# Nanobody substitutions at the surface of an archaeal DUF3892 protein

The target is a DUF3892 domain-containing protein from unclassified Nitrososphaerota, possibly a single domain of it: MGEKWADYLVSAVEYGPGRRIERVMQHEDTGGELGEGTVIDRSTLASNISRGVRYATVFDASSKWRLGEAIRCHRVGSGNAIRTDENRAEYDHLGMLPELK

The starting binder is a nanobody (VHH): QVQLQESGGGLVQAGGSLRVSCAASGRTFSIFLMAWFRQAPGKEREFLAAMSKYGLTYYGDSVRGRFTISRDYAKNSVDLQLDGLRPEDTAVYYCAAIRDDLWGVEEEDFDYWGQGTQVTVSS

This is the structural model for those sequences.
Amino acid sequence: MGEKWADYLVSAVEYGPGRRIERVMQHEDTGGELGEGTVIDRSTLASNISRGVRYATVFDASSKWRLGEAIRCHRVGSGNAIRTDENRAEYDHLGMLPELK
Amino acid sequence: QVQLQESGGGLVQAGGSLRVSCAASGRTFSIFLMAWFRQAPGKEREFLAAMSKYGLTYYGDSVRGRFTISRDYAKNSVDLQLDGLRPEDTAVYYCAAIRDDLWGVEEEDFDYWGQGTQVTVSS
């Protein structure tokens, strides 16, 4: 069991061609204030997930942060899709995260 | 719209275990963030563990490694397994719920509360 909701929380995403994730803004889940994040690319995110690093989405909603869903990496054909747990997409889909700025 | 009922409390010797359950009625627990708190006499209510509606878990520091939160879909309940109990774990254990998933959830954010179940740990 994790000591926090996740190891990292993702607050924003940049999609490229074909709705493939290019980069995400991740934050270490400290259980306190959501601090400055770090931008990582898709290959790093996929590698972290495959190594058991726990990821979830988080949303800024009217001065509060709301916990989203776990992010998983699912095999799709010969490749993968990085998506939230309740999402059934066969492509990258992190829900309604804002665009990475 | 949801009623919460705790059960499973009782008297146990130090080092023992108990399982407390929080049954939800009126609504499925899967639309709520559910949490366990406890309150000893004369003390402030203390956060123990929470489970998001998506199954993510979060534990308070004082109980990490000793308590485990889980869901029981057949009973529509969120349970807390209490292991390695000590006399200082003696308290009334409360279940709470909110129909939202707050990352930085605080006690005052919870809308629904059970009546509590007493856990007493003797030395």
């Amino acid at each position: 069991m994790g000591e926090k909701w996740a190891d990292y929380l993702v607050s924003a995403v940049e999609y490229g061609p074909g709705r493939r994730i290019e980069r995400v803004m991740q934050h270490e889940d400290t259980g306190g204030e959501l601090g400055e994040g770090t931008v990582i690319d898709r290959s790093t995110l996929a590698s972290n997930i495959s190594r058991g690093v726990r990821y979830a989405t988080v949303f800024d909603a009217s001065s509060k942060w709301r916990l989203g869903e776990a992010i998983r990496c699912h095999r799709v054909g010969s490749g993968n899709a990085i998506r939230t747990d309740e999402n059934r997409a066969e492509y990258d889909h992190l829900g309604m995260l804002p665009e990475l700025k | 719209q949801v009623q919460l009922q705790e059960s499973g409390g009782g008297l146990v010797q130090a080092g023992g275990s108990l399982r407390v359950s929080c049954a939800a009625s009126g609504r499925t627990f899967s639309i709520f963030l559910m949490a366990w708190f406890r309150q000893a006499p004369g003390k402030e209510r203390e956060f123990l563990a929470a489970m998001s509606k998506y199954g993510l878990t979060y534990y308070g520091d004082s109980v990490r490694g000793r308590f485990t939160i889980s869901r029981d879909y057949a009973k529509n309940s969120v349970d807390l397994q209490l292991d390695g109990l000590r006399p200082e774990d003696t308290a009334v254990y409360y279940c709470a719920a909110i129909r939202d998933d707050l990352w930085g959830v605080e006690e005052e954010d919870f809308d629904y509360w059970g009546q509590g179940t007493q856990v007493t740990v003797s030395s």

The target site combines loop residues Gly2–Trp5, Asp29–Leu34 and Ala70 with strand residues Leu9, Ala56, Val58 and Lys64–Glu69. The binder's CDR2 and CDR3 make most of the starting contacts. Numbering is sequential along each chain, without an antibody scheme. All structures and binding outcomes are computational estimates, and none has been measured.

## CDR2 and CDR3 around target Trp5, Arg66 and Leu67

In round 1, Asp101→Ile is predicted to bind far worse than the starting design, the initial running best. Binder Asp101 packs against target Leu67, and their backbones share a hydrogen bond. The variant has no reliable pose, although branched isoleucine might disturb this pairing.

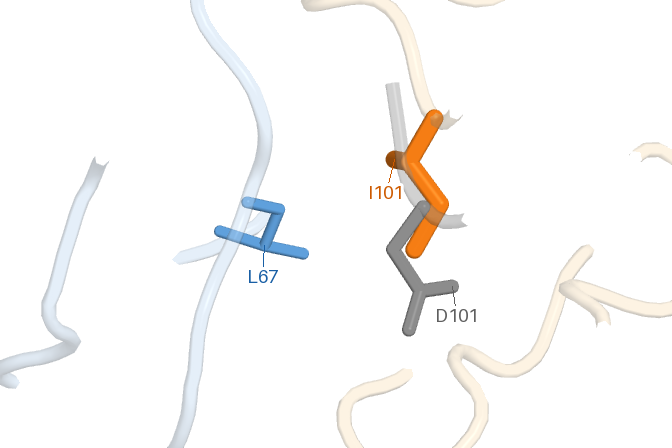
Asp101→Ile beside target Leu67, with the old side chain gray, the new one orange and target residues blue. These views use one predicted model apiece and draw its polar contacts as dashes; the text goes by what most predictions agree on, which may be fewer bonds.

Thr57→Arg, in round 2, comes out far behind in the prediction. The threonine only grazes target Lys4 and Trp5, and the variant cannot be placed with confidence, so the contacts leave the loss unexplained.

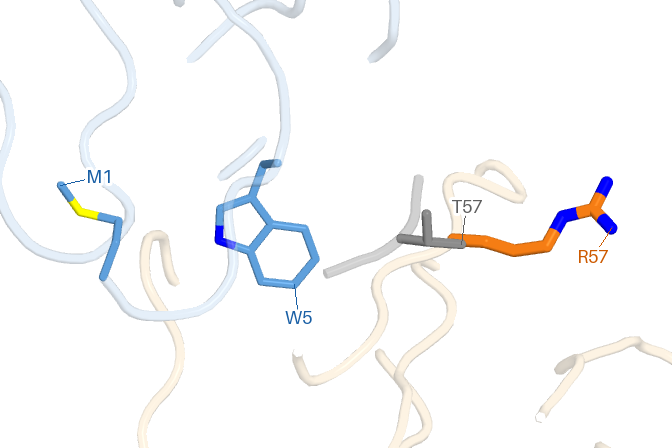
Thr57→Arg with target Met1 and Trp5.

Round 3 tests Ser52→Ile, which is far inferior by the score. Serine lies lightly against target Trp5 and Leu67. A larger side chain may crowd this spot, but no dependable pose is available to check.

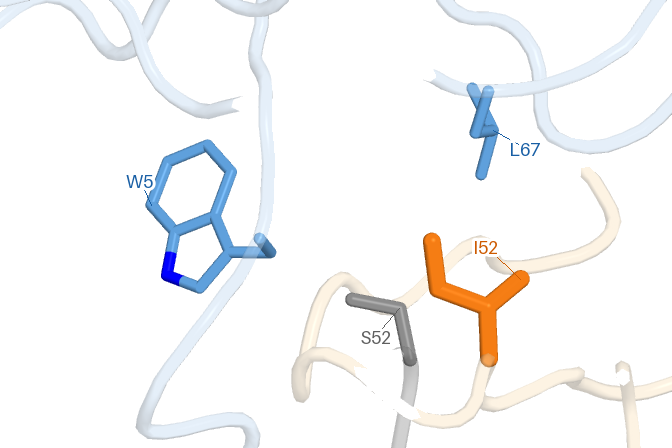
Ser52→Ile with target Trp5 and Leu67.

Round 4 pairs Ser52→Asn with Asp101→Ser and is predicted to bind far worse. Both positions border target Leu67. The binding mode becomes uncertain, and neither substitution can be singled out.

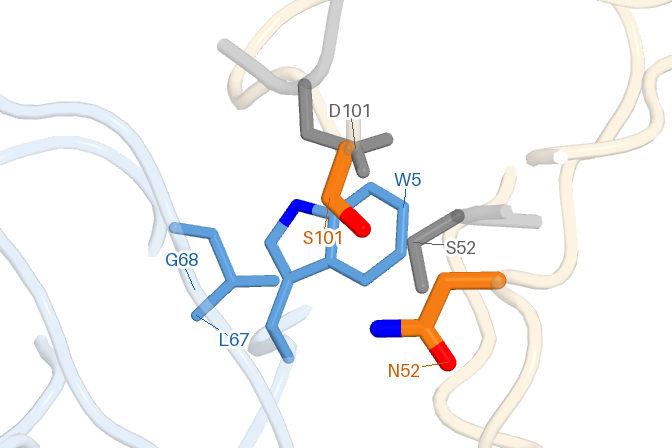
Ser52→Asn and Asp101→Ser with target Trp5, Leu67 and Gly68.

In round 5, Asp100→Ser with Asp101→Ser also falls far behind in the prediction, without a settled pose. Binder Asp100 forms a salt bridge with target Arg66, which neutral serine cannot reproduce, so lost charge pairing may contribute.

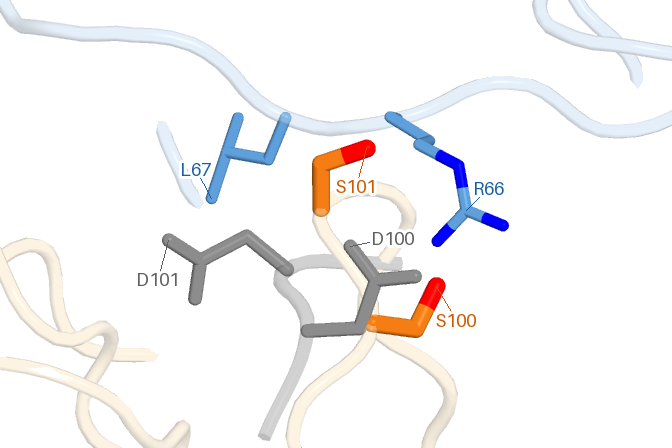
Asp100→Ser and Asp101→Ser, overlaid on the earlier pose, with target Arg66 and Leu67.

Leu56→Ile and Asp100→Tyr together are far inferior by the score in round 6. The pair reshapes a hydrophobic contact with target Trp5, Leu67 and Ala70 and removes the charge facing Arg66. Either could underlie the unresolved pose.

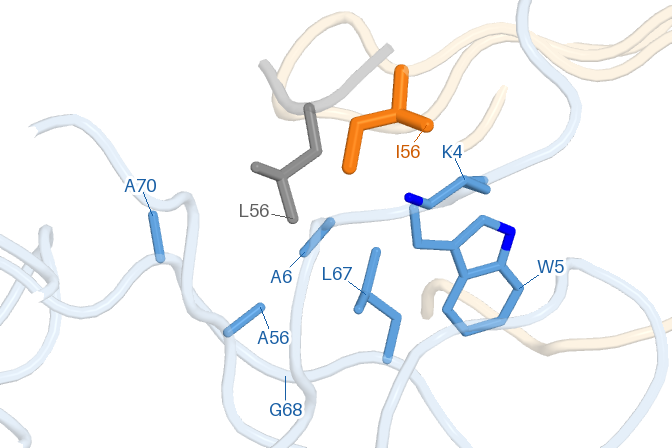
Leu56→Ile among target Trp5, Ala56, Leu67 and Ala70.

Round 7 makes Leu56→Ser alone, and it is predicted to bind far worse. No trustworthy pose emerges, but small, polar serine probably cannot cover the nonpolar patch that leucine occupies. None of these substitutions is carried forward.

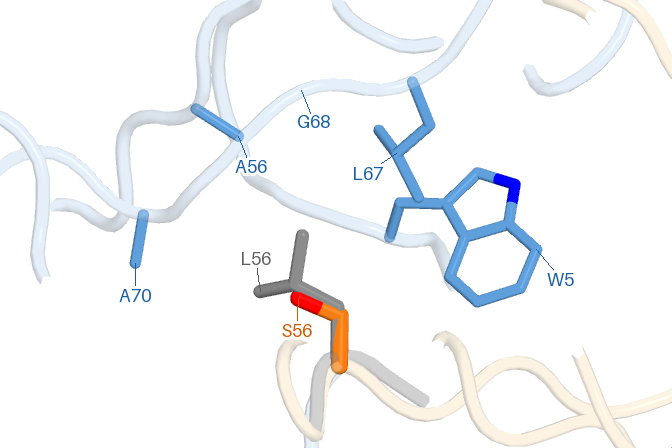
Leu56→Ser, overlaid on the earlier pose, with target Trp5, Ala56, Leu67 and Ala70.

## The target's N-terminal loop and neighboring contacts

In round 8, Tyr58→Lys is predicted to bind far better and becomes the running best. Lysine packs against target Glu3, Lys4 and Trp5, just as tyrosine does. Its positive charge plausibly suits Glu3, although no salt bridge is modelled. The gain comes even though binder Asp61 now approaches the like-charged Glu3 and Asp100 stops packing against target Arg66.

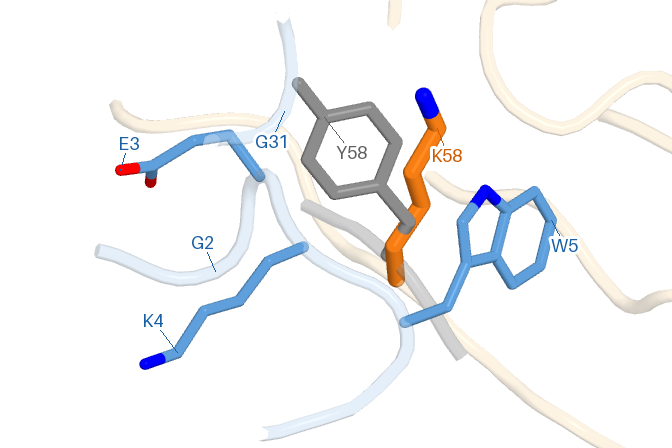
Tyr58→Lys with target Glu3, Lys4 and Trp5.

Round 9 adds Tyr59→Ser and Leu102→Lys, which come out far behind in the prediction and are dropped. Binder position 59 has only marginal contacts before and after. Leu102 rests against target Lys64, whereas lysine leaves it and merely brushes Trp65 and Leu67, perhaps through charge repulsion. New packing by binder Phe47 on target Glu3 and binder Ser52 on target Trp5 does not compensate.

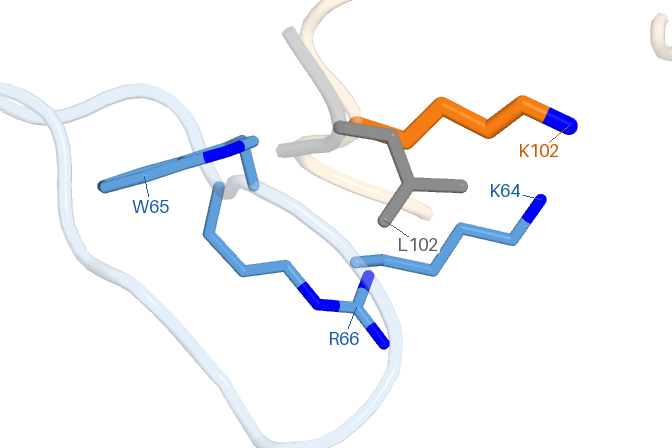
Leu102→Lys with target Lys64, Trp65 and Arg66.

Leu56→Pro, Thr57→Leu and Tyr59→Ile, combined in round 10, are far inferior by the score and are discarded. No convincing pose remains. Of the three original residues, only Leu56 packs substantially on the target, and proline could both lose that contact and distort CDR2.

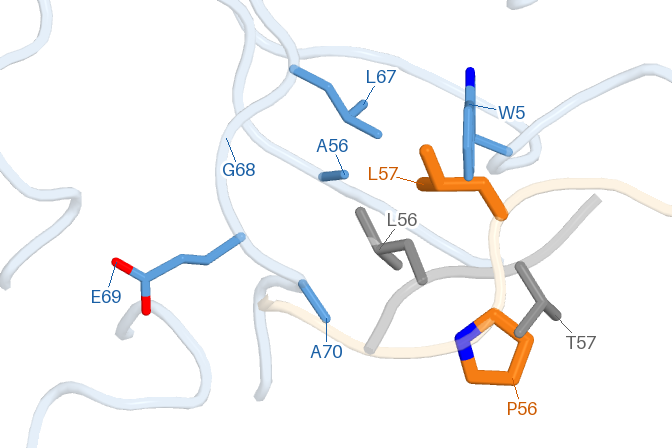
Leu56→Pro and Thr57→Leu, overlaid on the earlier pose, with target Trp5, Leu67 and Ala70.

## The CDR3 pocket and the CDR2 rim

In round 11, Arg99→Asn with Trp103→Tyr comes out ahead in the prediction and becomes the running best. Binder position 99 has no consistent target contact in either form. Trp103 occupies a pocket formed by target Trp5, Leu9, Asp29, Gly31–Leu34, Trp65 and Leu67. Tyrosine retains nearly all this packing and the hydrogen bonds to Trp5, Asp29 and Trp65. It adds bonds to the backbone of target Thr30 and Gly31, presumably through its hydroxyl. Binder Asp100 also gains a salt bridge with target Lys64. Either addition may help, but the two substitutions are not separated here.

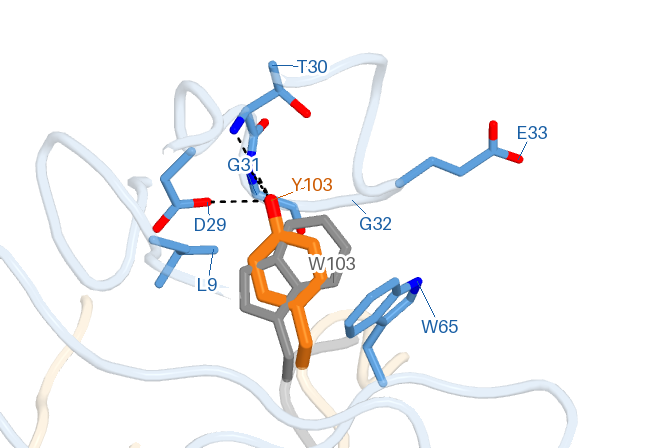
Trp103→Tyr among target Leu9, Asp29, Thr30, Gly31 and Trp65.

Round 12 introduces Tyr54→Ser, Tyr59→Met and Glu106→Lys, which together are predicted to bind better and are all carried forward. Binder Tyr54 lies against target Gly68 and Glu69. Serine keeps the Glu69 contact and hydrogen-bonds to the Gly68 backbone. Met59 only skims target Glu3, and Lys106 loses the glutamate's faint contact with target Met1. The new hydrogen bond is a plausible source of the gain, though its effect is not isolated.

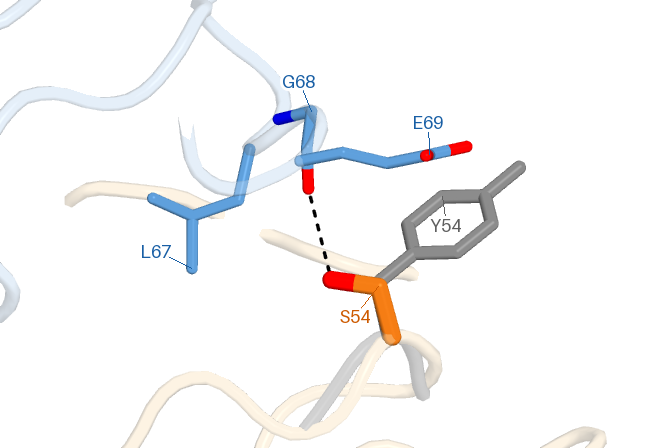
Tyr54→Ser with target Leu67, Gly68 and Glu69.

Leu56→Phe, in round 13, is inferior by the score and is not retained. The ring keeps leucine's contacts with target Ala56, Leu67 and Ala70 and adds Trp5 and Glu69. However, binder Ser54 no longer packs on target Glu69, nor binder Tyr103 on target Leu67. The extra bulk appears to come at its neighbors' expense.

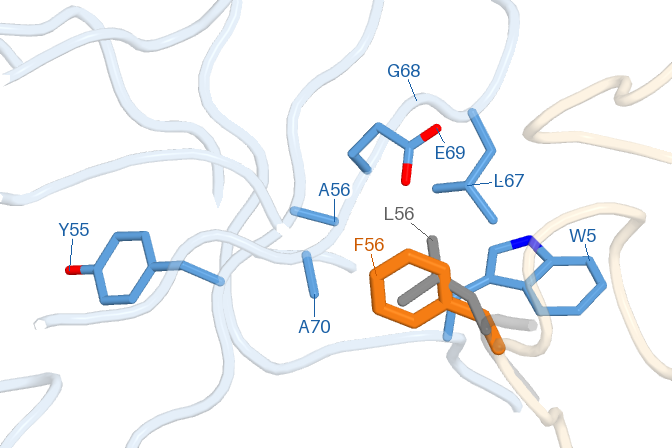
Leu56→Phe among target Trp5, Ala56, Leu67, Glu69 and Ala70.

Round 14 combines Met51→Leu, Met59→Lys and Tyr103→Trp and is predicted to bind worse, leaving the running best unchanged. Binder positions 51 and 59 remain peripheral. Tryptophan refills the pocket but lacks the hydrogen bonds to the backbone of target Thr30 and Gly31. Together with round 11, this suggests a preference for tyrosine, although both comparisons include other substitutions.

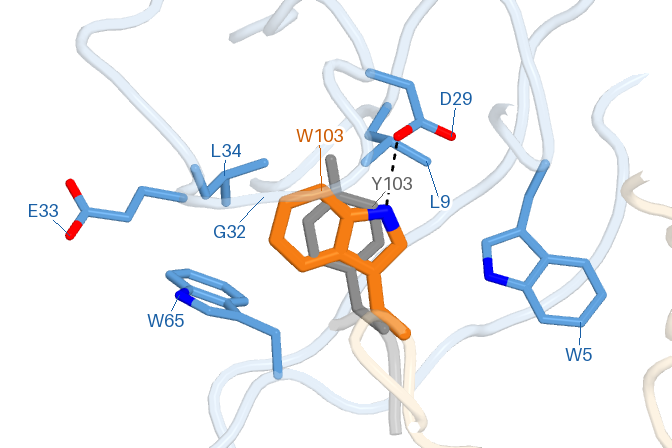
Tyr103→Trp among target Trp5, Leu9, Asp29, Leu34 and Trp65.

In round 15, Tyr103→Glu with Gly104→Ser comes out far behind in the prediction and is set aside. Glutamate preserves the main-chain hydrogen bonds to target Trp5 and Trp65 and reaches Val58. It loses packing on Trp5, Gly32, Glu33 and Leu67, along with the hydrogen bonds to Asp29–Gly31, and places a negative charge beside Asp29. An underfilled pocket and repulsion are likely causes. Binder Ser104 also loses glycine's slight contact with target Gly32.

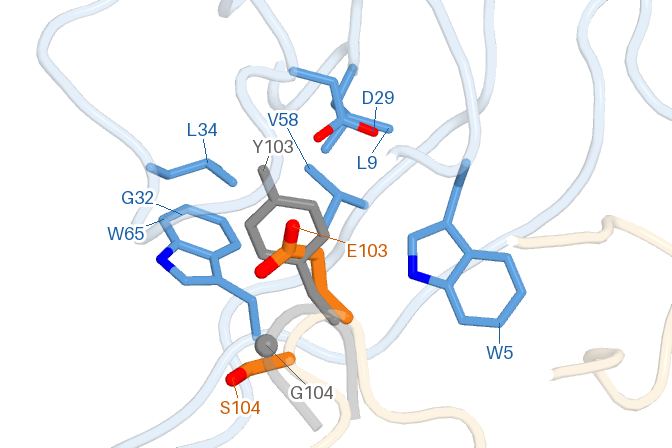
Tyr103→Glu and Gly104→Ser with target Trp5, Leu9, Asp29, Gly32 and Trp65.

Ser52→Asn with Lys58→Tyr, in round 16, is far inferior by the score and is not adopted. Asparagine packs more closely than serine on target Trp5 and Leu67 and hydrogen-bonds to the Gly68 backbone. Tyrosine touches the same residues as lysine. Nearby, binder Met59 gains a backbone bond to target Glu3, while binder Phe47 leaves Glu3 and binder Arg64 loses its bond to target Gly2. Round 8 points to the loss of Lys58 as a likely cause, but Asn52 may contribute.

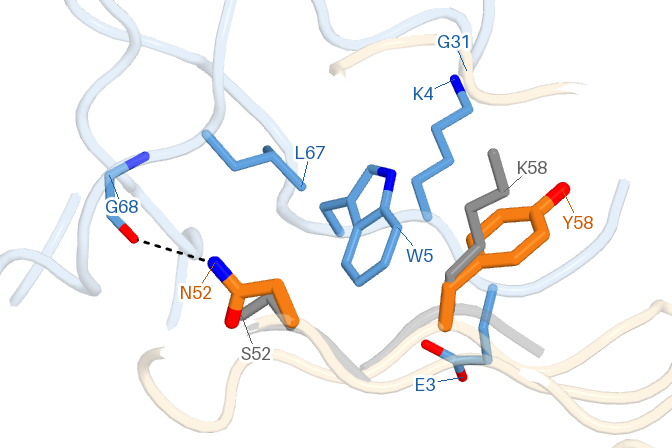
Ser52→Asn and Lys58→Tyr with target Glu3, Lys4, Trp5, Leu67 and Gly68.

## The resulting interface

The best design overall comes from round 12 and carries Tyr54→Ser, Tyr58→Lys, Tyr59→Met, Arg99→Asn, Trp103→Tyr and Glu106→Lys. It has a confidently modelled interface and is predicted to bind far better than the start.

Final sequence: QVQLQESGGGLVQAGGSLRVSCAASGRTFSIFLMAWFRQAPGKEREFLAAMSKSGLTKMGDSVRGRFTISRDYAKNSVDLQLDGLRPEDTAVYYCAAINDDLYGVKEEDFDYWGQGTQVTVSS

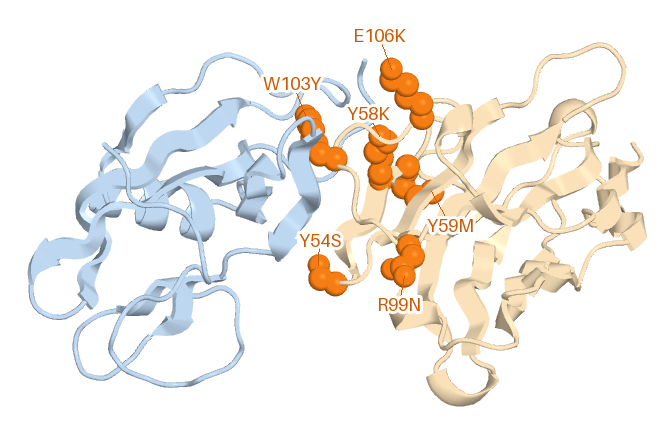
The final complex, with the target pale blue, the binder pale orange and side chains that differ from the start as orange spheres.

The predictions favor an aromatic anchor at binder position 103, probably best a tyrosine, which fills the pocket beside target Trp5 and Trp65 and hydrogen-bonds to the Asp29–Gly31 loop. The CDR3 residues preceding it follow the target strand: acidic Asp100 pairs with Lys64 and Arg66, Asp101 bonds to the Leu67 backbone, and nonpolar Leu102 rests on Lys64.

In CDR2, the clearest predicted gain comes from lysine at 58, near target Glu3. Leucine at 56 suits the patch formed by target Ala56, Leu67 and Ala70. Serine is favored at 52, and a small hydrogen-bonding residue appears suitable at 54. Binder Leu33 and Ala50 supply further nonpolar packing on target Trp5.

Single substitutions argue against isoleucine at 52 or 101, arginine at 57, and serine or phenylalanine at 56. Combined substitutions suggest, less certainly, that a binder should keep its negative charge at 100 and avoid lysine at 102 or an acid at 103.